# Interface mutations in a minibinder against a nuclear transport factor 2 family protein

Target sequence: MTISTREVEQFFERYAQAFRDGLDGTLDEEFFRSLFSIQYIAAGPKGVMAGDNDHAFVERISKGYERYRQIGNKAVTVSEIEMHSIDETHCLVHVGWSSEFEKDGRRIDVPFTNAYLLEQNDGLLKVFGWITGDEVQLLKDNGLL

Starting binder sequence: MKLTKEQAKKLQDFLKEKEDSLTEHDLKQFFFDNGGYSANGSGLAALFSDELQDEIIDTYRKAPSAKSIADKYAEQFRNLQ

The target was a nuclear transport factor 2 family protein from Alphaproteobacteria. Its site comprised a strand surface (Tyr40, Ala42, Val48 to Ala50, Trp130), a loop carrying Lys46, and helical surfaces around Ile61, Tyr68 and Leu139. The starting binder met these with helix 2, helix 3 and the loop between them.

Structures and effects on binding all came from computational prediction, not measurement. Each mutant was made from, and compared with, the best design up to that point, termed the baseline.

## p.Asn40Pro, p.Leu44Val and p.Ala45Met

The loop mutant p.Asn40Pro, p.Leu44Val and p.Ala45Met underperformed severely in silico. In the baseline, binder Asn40 hydrogen-bonded to target Tyr15, Leu44 lay against target Arg67, Tyr68, Leu139 and Leu145, and Ala45 met target Lys63 and Arg67. The mutant could not be placed reliably. Proline may have distorted the loop, and valine has less reach than leucine, but their effects were not separable.

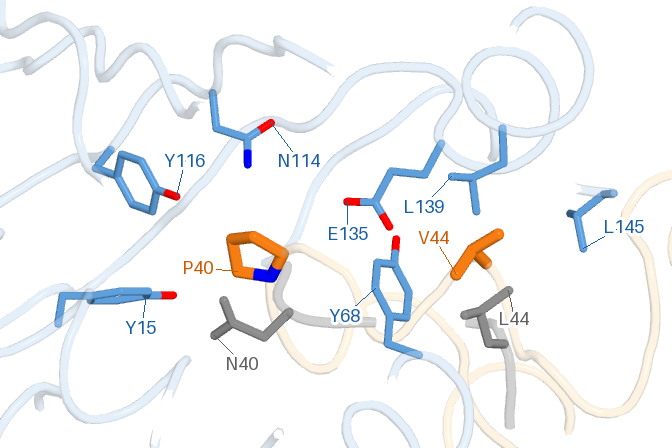
Binder p.Asn40Pro and p.Leu44Val, with old side chains gray, new ones orange, and target residues including Tyr15, Tyr68 and Leu139 blue. These views use one predicted model apiece and draw its polar contacts as dashes; a bond that most other predictions lack is treated as absent in the text.

## p.Tyr37Ser and p.Leu44Trp

Predicted binding was reduced by p.Tyr37Ser with p.Leu44Trp. Binder Ser37, like the tyrosine before it, only grazed the target. Further along the loop, Trp44 kept the leucine's partners and also reached target Ile71 and Val136. This broader hydrophobic contact did not explain the decline.

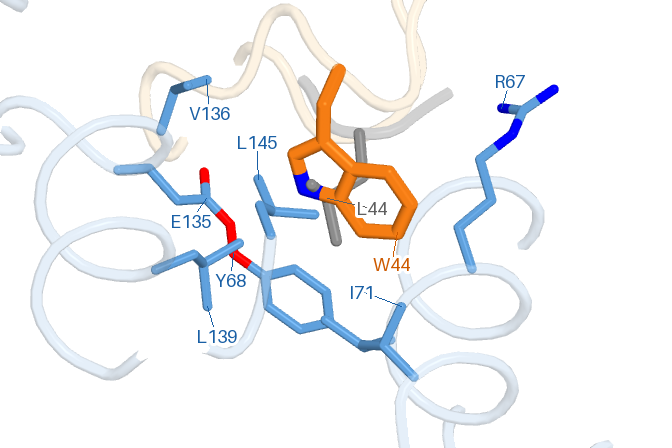
Binder p.Leu44Trp with target Arg67, Tyr68, Ile71, Val136 and Leu139.

## p.Tyr37Glu, p.Gly41Met and p.Gly43Ile

Together, p.Tyr37Glu, p.Gly41Met and p.Gly43Ile were computed to be strongly unfavorable, and no dependable complex emerged. The backbone of binder Gly41 had hydrogen-bonded to target Glu135, whereas binder Tyr37 and Gly43 had made only light contact. Replacing both glycines with bulky residues may have restricted the loop's shape.

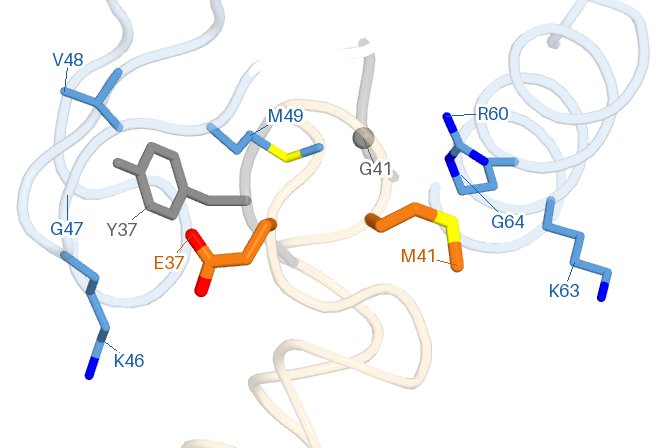
Binder p.Tyr37Glu and p.Gly41Met with target Lys46, Met49, Arg60 and Lys63.

## p.Tyr37Gln and p.Ala39Gly

The pair p.Tyr37Gln and p.Ala39Gly was expected to enhance affinity and was carried forward. Where binder Tyr37 had skimmed the surface, Gln37 hydrogen-bonded to the backbone of target Ala42 and Lys46 and rested on Gly44. A flexible amide suits exposed backbone because it both donates and accepts hydrogen bonds. Binder Gly39 gave up the alanine's packing against target Trp130, though it may have freed the loop. The salt bridge from binder Glu51 to target Lys140 was lost.

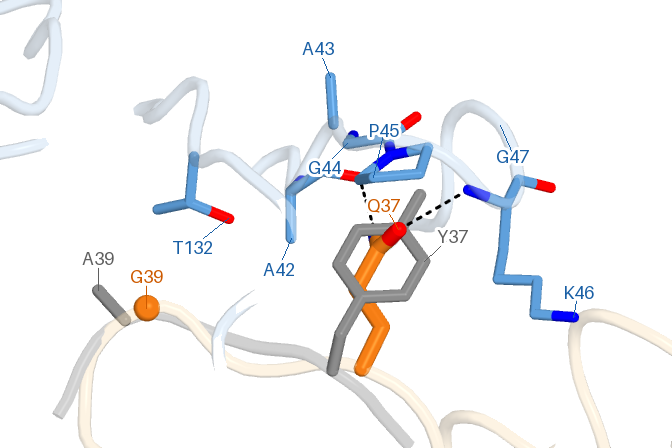
Binder p.Tyr37Gln and p.Ala39Gly with target Ala42 to Gly47 and Thr132.

## p.Lys28Ser, p.Gly39Arg and p.Asp50Ser

A mutant carrying p.Lys28Ser, p.Gly39Arg and p.Asp50Ser underperformed the new baseline in silico. Binder Ser28 still met target Met49, and binder Ser50 formed a hydrogen bond to target Lys46. Binder Arg39 extended to target Phe19, Tyr68 and Phe112, but the binder shifted, losing its Asn40 packing and the Gly41 bond to target Glu135. Accommodating the long arginine plausibly displaced the loop.

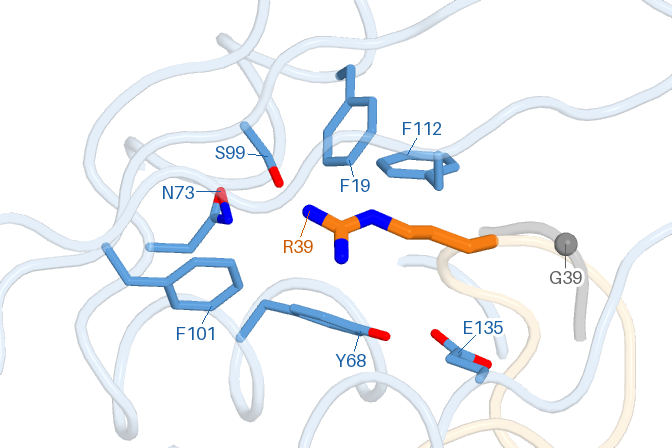
Binder p.Gly39Arg with target Phe19, Tyr68 and Phe112.

## p.Lys28Gln, p.Leu44Pro and p.Ala45Lys

With p.Lys28Gln, p.Leu44Pro and p.Ala45Lys, predicted binding was greatly reduced, and the binder's position was uncertain. The original residues had contacted target Met49, the patch around Tyr68 and Leu139, and Lys63, respectively. Proline would probably cover that patch poorly, while a new lysine might be repelled by target Lys63 and Arg67.

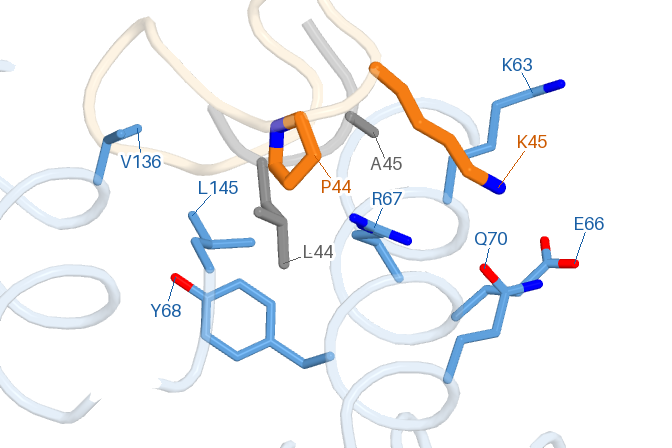
Binder p.Leu44Pro and p.Ala45Lys with target Lys63, Arg67, Tyr68 and Leu145.

## p.Gln29His and p.Phe32Leu

In helix 2, p.Gln29His and p.Phe32Leu were expected to reduce affinity sharply. Binder Gln29 had hydrogen-bonded to the backbone of target Ala50, but histidine found no lasting partner. Binder Phe32 had covered target Tyr40, Ala42 and Met49, whereas leucine made only glancing contact. Both the amide and the broad aromatic ring may have helped seat this helix on the strands.

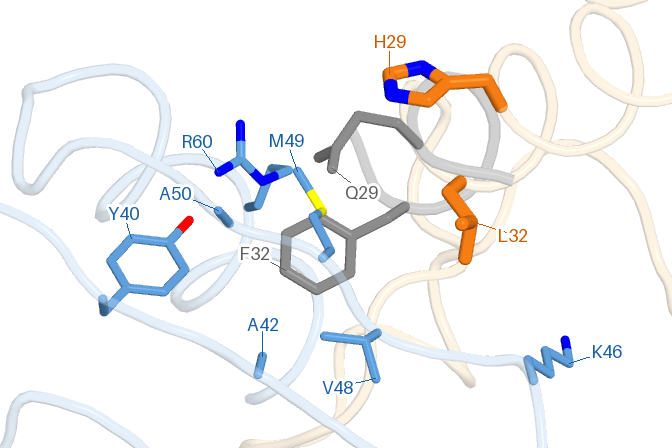
Binder p.Phe32Leu and p.Gln29His with target Tyr40, Ala42, Met49 and Ala50.

## p.His25Gln and p.Asp50Ser

Combining p.His25Gln and p.Asp50Ser improved predicted binding, and this mutant became the baseline. In binder helix 2, Gln25 turned a marginal contact into a hydrogen bond to the backbone of target Val48. In helix 3, Ser50 removed a negative charge near target Asp134 and bonded to target Lys46 through both backbone and side chain. Relief of repulsion and the added bonds could each have contributed. Binder Glu51 regained its salt bridge, while binder Lys28 left target Met49.

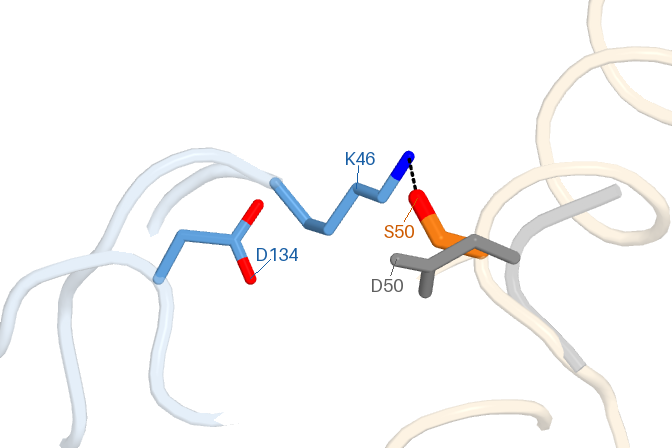
Binder p.Asp50Ser with target Lys46 and Asp134.

## p.Phe32Glu, p.Gly35Ala and p.Ser50Asn

The combination of p.Phe32Glu, p.Gly35Ala and p.Ser50Asn was computed to be highly unfavorable and yielded no trustworthy arrangement. A carboxylate in place of binder Phe32 would likely suit the largely nonpolar surface of target Tyr40, Ala42 and Met49 poorly. The bonds from binder Ser50 to target Lys46 were also at stake, while binder Gly35 had only brushed target Arg60.

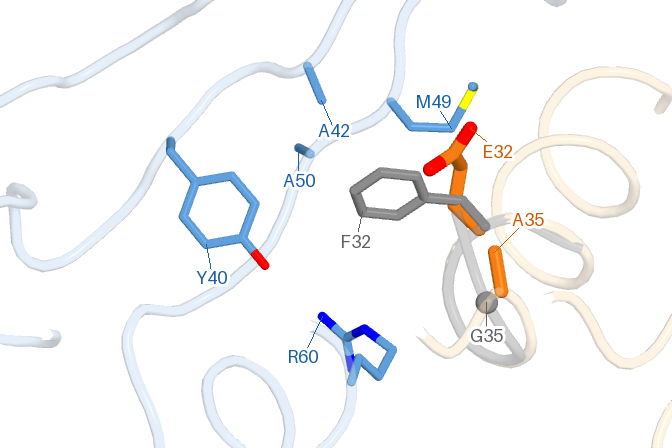
Binder p.Phe32Glu and p.Gly35Ala, overlaid on the baseline pose, with target Tyr40, Met49 and Arg60.

## p.Asn40Leu, p.Leu44Val and p.Ser50Tyr

Affinity was expected to fall with p.Asn40Leu, p.Leu44Val and p.Ser50Tyr. Binder Leu40 nestled among target Tyr15, Phe36, Phe57, Ile61 and Trp130 but lacked the hydrogen bond to Tyr15. Binder Val44 no longer reached target Ile71, Leu139 or Leu145, and binder Tyr50 lay against target Lys46 and Asp134 without the serine's bonds. The new packing apparently did not offset these losses.

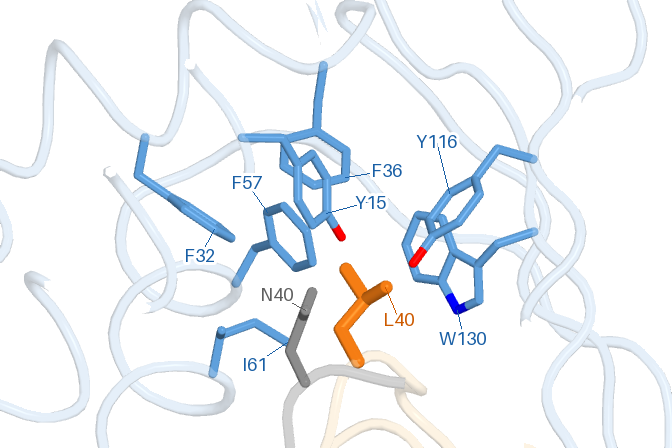
Binder p.Asn40Leu with target Tyr15, Phe36, Phe57, Ile61 and Trp130.

## p.Thr4Asp, p.Asp26Ser and p.Gly43Ile

The mutant bearing p.Thr4Asp, p.Asp26Ser and p.Gly43Ile outperformed the baseline in silico, and all three mutations were retained. Binder Ile43 placed a hydrophobic side chain against target Val136, which glycine had scarcely reached. Binder Gln37 renewed its bonds to the backbone of target Ala42 and Lys46, although binder Leu44 lost target Leu145. Binder positions 4 and 26 had no persistent target contact before or after, but indirect effects could not be excluded.

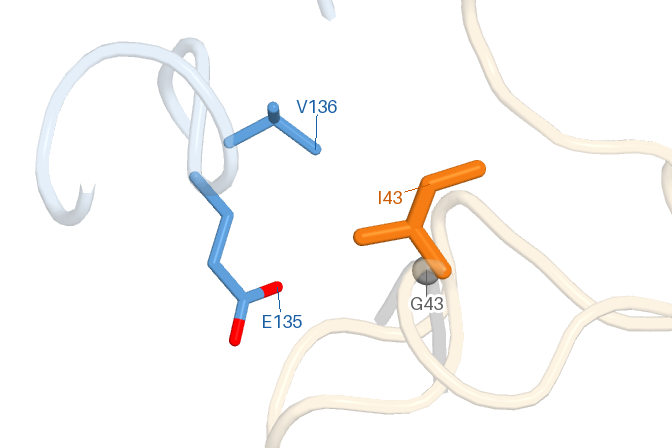
Binder p.Gly43Ile with target Glu135 and Val136.

## p.Gln37Leu and p.Asn40Asp

The loop mutations p.Gln37Leu and p.Asn40Asp were computed to be unfavorable. Lacking an amide, binder Leu37 lost the bonds to the backbone of target Ala42, Lys46 and Gly47, keeping only contact with Met49. Binder Asp40 stayed on target Ile61 but lost packing and a backbone bond with target Tyr65. Both positions seemed better served by neutral amides.

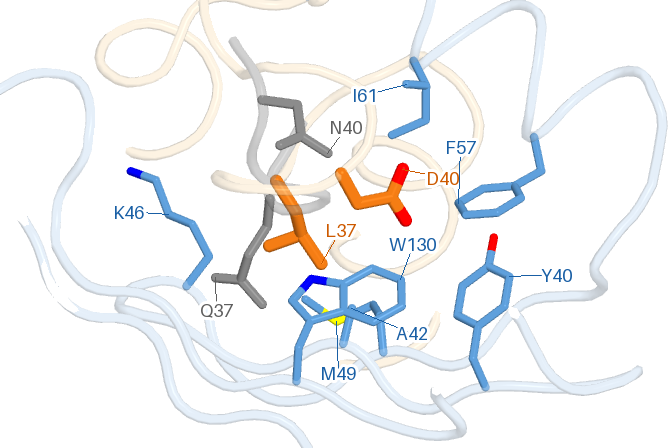
Binder p.Gln37Leu and p.Asn40Asp with target Ala42, Lys46, Met49 and Ile61.

## p.Gln25Glu, p.Asp33Gln and p.Gln37Ile

Predicted binding was much reduced by p.Gln25Glu, p.Asp33Gln and p.Gln37Ile. Binder Glu25 lost the bond to the backbone of target Val48, perhaps because a carboxylate cannot act as a donor. Binder Ile37 left the target's Lys46 loop for Phe57, Arg60 and Ile61, and binder Gln29 detached from target Met49 and Ala50. Binder position 33 remained peripheral.

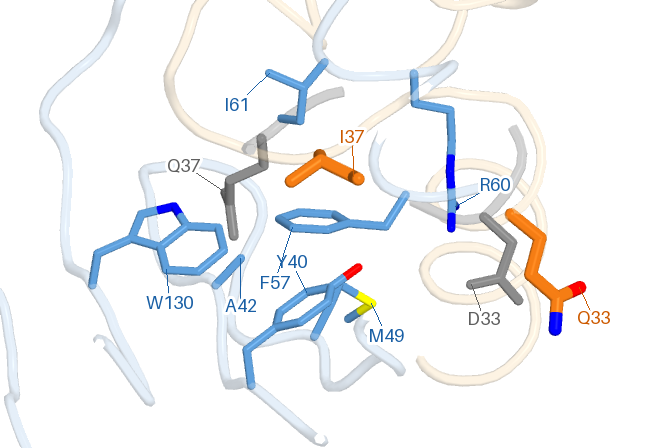
Binder p.Gln37Ile and p.Asp33Gln with target Met49, Phe57, Arg60 and Ile61.

## p.Gln25Met and p.Gln53Leu

The helical mutations p.Gln25Met and p.Gln53Leu underperformed by a wide margin in silico. Neither hydrophobic replacement held a contact, whereas binder Gln25 had bonded to target Val48 and binder Gln53 had grazed target Lys46. Binder Gln37 also lost its hold on target Ala42 to Gly44, suggesting that the disturbance spread to the loop.

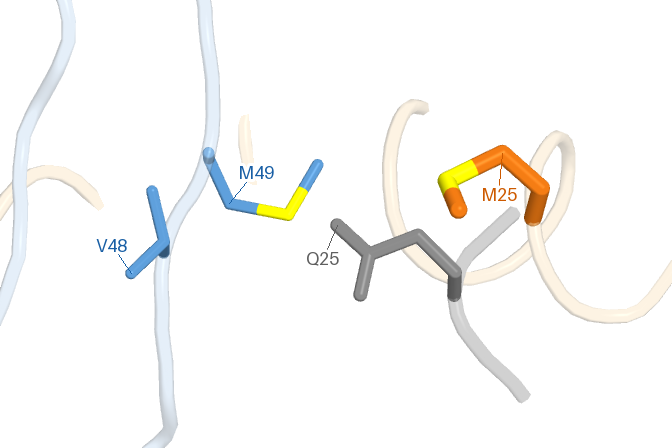
Binder p.Gln25Met with target Val48 and Met49.

## p.Gln25His and p.Gly39Asp

Introducing p.Gln25His with p.Gly39Asp was expected to reduce affinity. Binder Asp39 gained hydrogen bonds to target Tyr15 and Tyr116, but neighboring Ser38 lost its backbone bond to target Trp130. The restored binder His25 also failed to bond to target Val48. As with arginine, new contacts at position 39 may have come at the expense of the loop's fit.

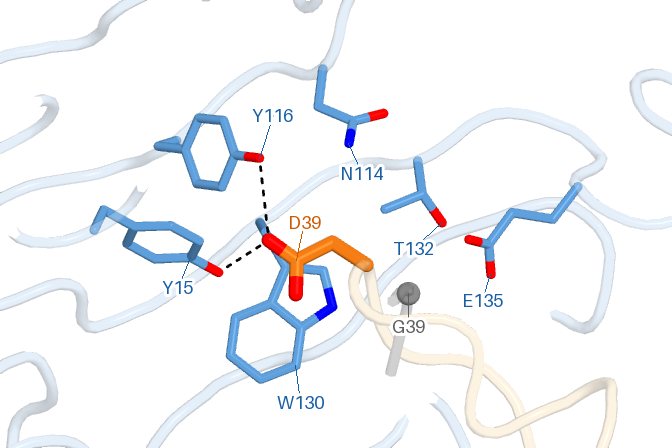
Binder p.Gly39Asp with target Tyr15, Tyr116 and Trp130.

## p.Leu44Pro and p.Gln53Tyr

The computed effect of p.Leu44Pro with p.Gln53Tyr was strongly unfavorable. Binder Pro44 touched target Leu139 and Leu145 but no longer Arg67 or Tyr68. Binder Tyr53 bonded to the backbone of target Lys46, while binder Gln37 lost its own bond there. Either a stiffened loop or competition for that lysine could have been responsible.

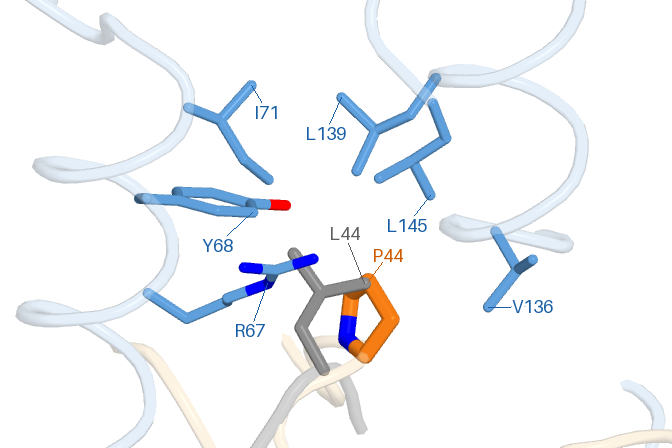
Binder p.Leu44Pro with target Arg67, Tyr68, Leu139 and Leu145.

## p.Gln29Trp, p.Ser38Val and p.Ser42Tyr

For p.Gln29Trp, p.Ser38Val and p.Ser42Tyr, predicted binding was drastically reduced, leaving the complex poorly defined. Binder Gln29 had bonded to target Ala50, the binder Ser38 backbone had bonded to target Trp130, and binder Ser42 had lightly met target Arg60 and Gly64. Every replacement was larger, making crowding a possible cause.

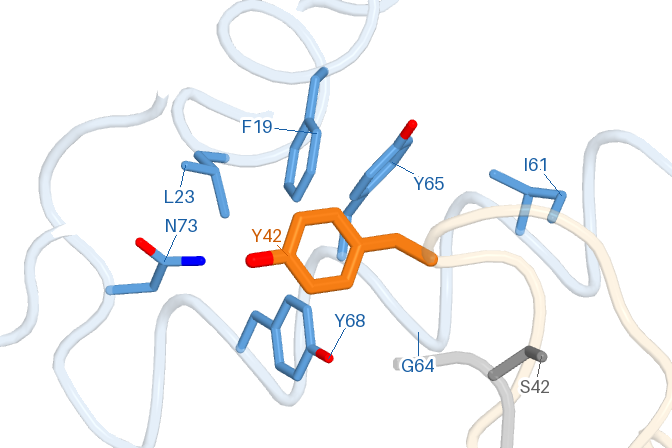
Binder p.Ser42Tyr, overlaid on the baseline pose, with target Ile61, Gly64, Tyr65 and Tyr68.

## Final design and target preferences

The best design carried p.Thr4Asp, p.His25Gln, p.Asp26Ser, p.Tyr37Gln, p.Ala39Gly, p.Gly43Ile and p.Asp50Ser. It far outperformed the starting binder in silico, and its interface was predicted with confidence.

Final binder sequence: MKLDKEQAKKLQDFLKEKEDSLTEQSLKQFFFDNGGQSGNGSILAALFSSELQDEIIDTYRKAPSAKSIADKYAEQFRNLQ

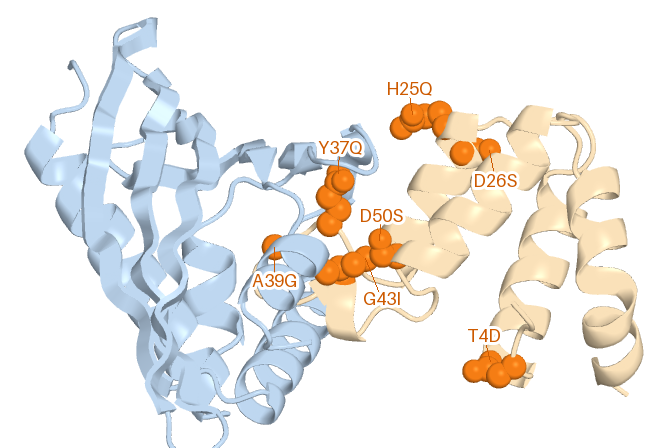
The final complex, with the target pale blue, the binder pale orange, and side chains that differ from the start as orange spheres.

On binder helix 2, the predictions favored glutamines at 25 and 29, bonding to the backbone of target Val48 and Ala50, and an aromatic Phe32 over target Tyr40, Ala42 and Met49. On helix 3, they favored a small, neutral Ser50 beside target Lys46, which also formed a salt bridge with binder Asp54.

In the binder loop, the preferred residues were Gln37 against the target backbone, glycine at 39, Asn40 beside target Ile61 and Tyr65, and aliphatic Ile43 and Leu44 on target Val136, Tyr68 and Leu139. The backbones of binder Ser38 and Gly41 added bonds to target Trp130 and Glu135.

The predictions disfavored mutants with proline in this loop, larger charged residues at 39, hydrophobic replacements for the interface amides, or no ring at 32, and suggested avoiding negative charge near target Asp134. Because mutations were always combined, these preferences remained inferences. Across the series, added bulk that came with lost hydrogen bonds tended to lower predicted binding.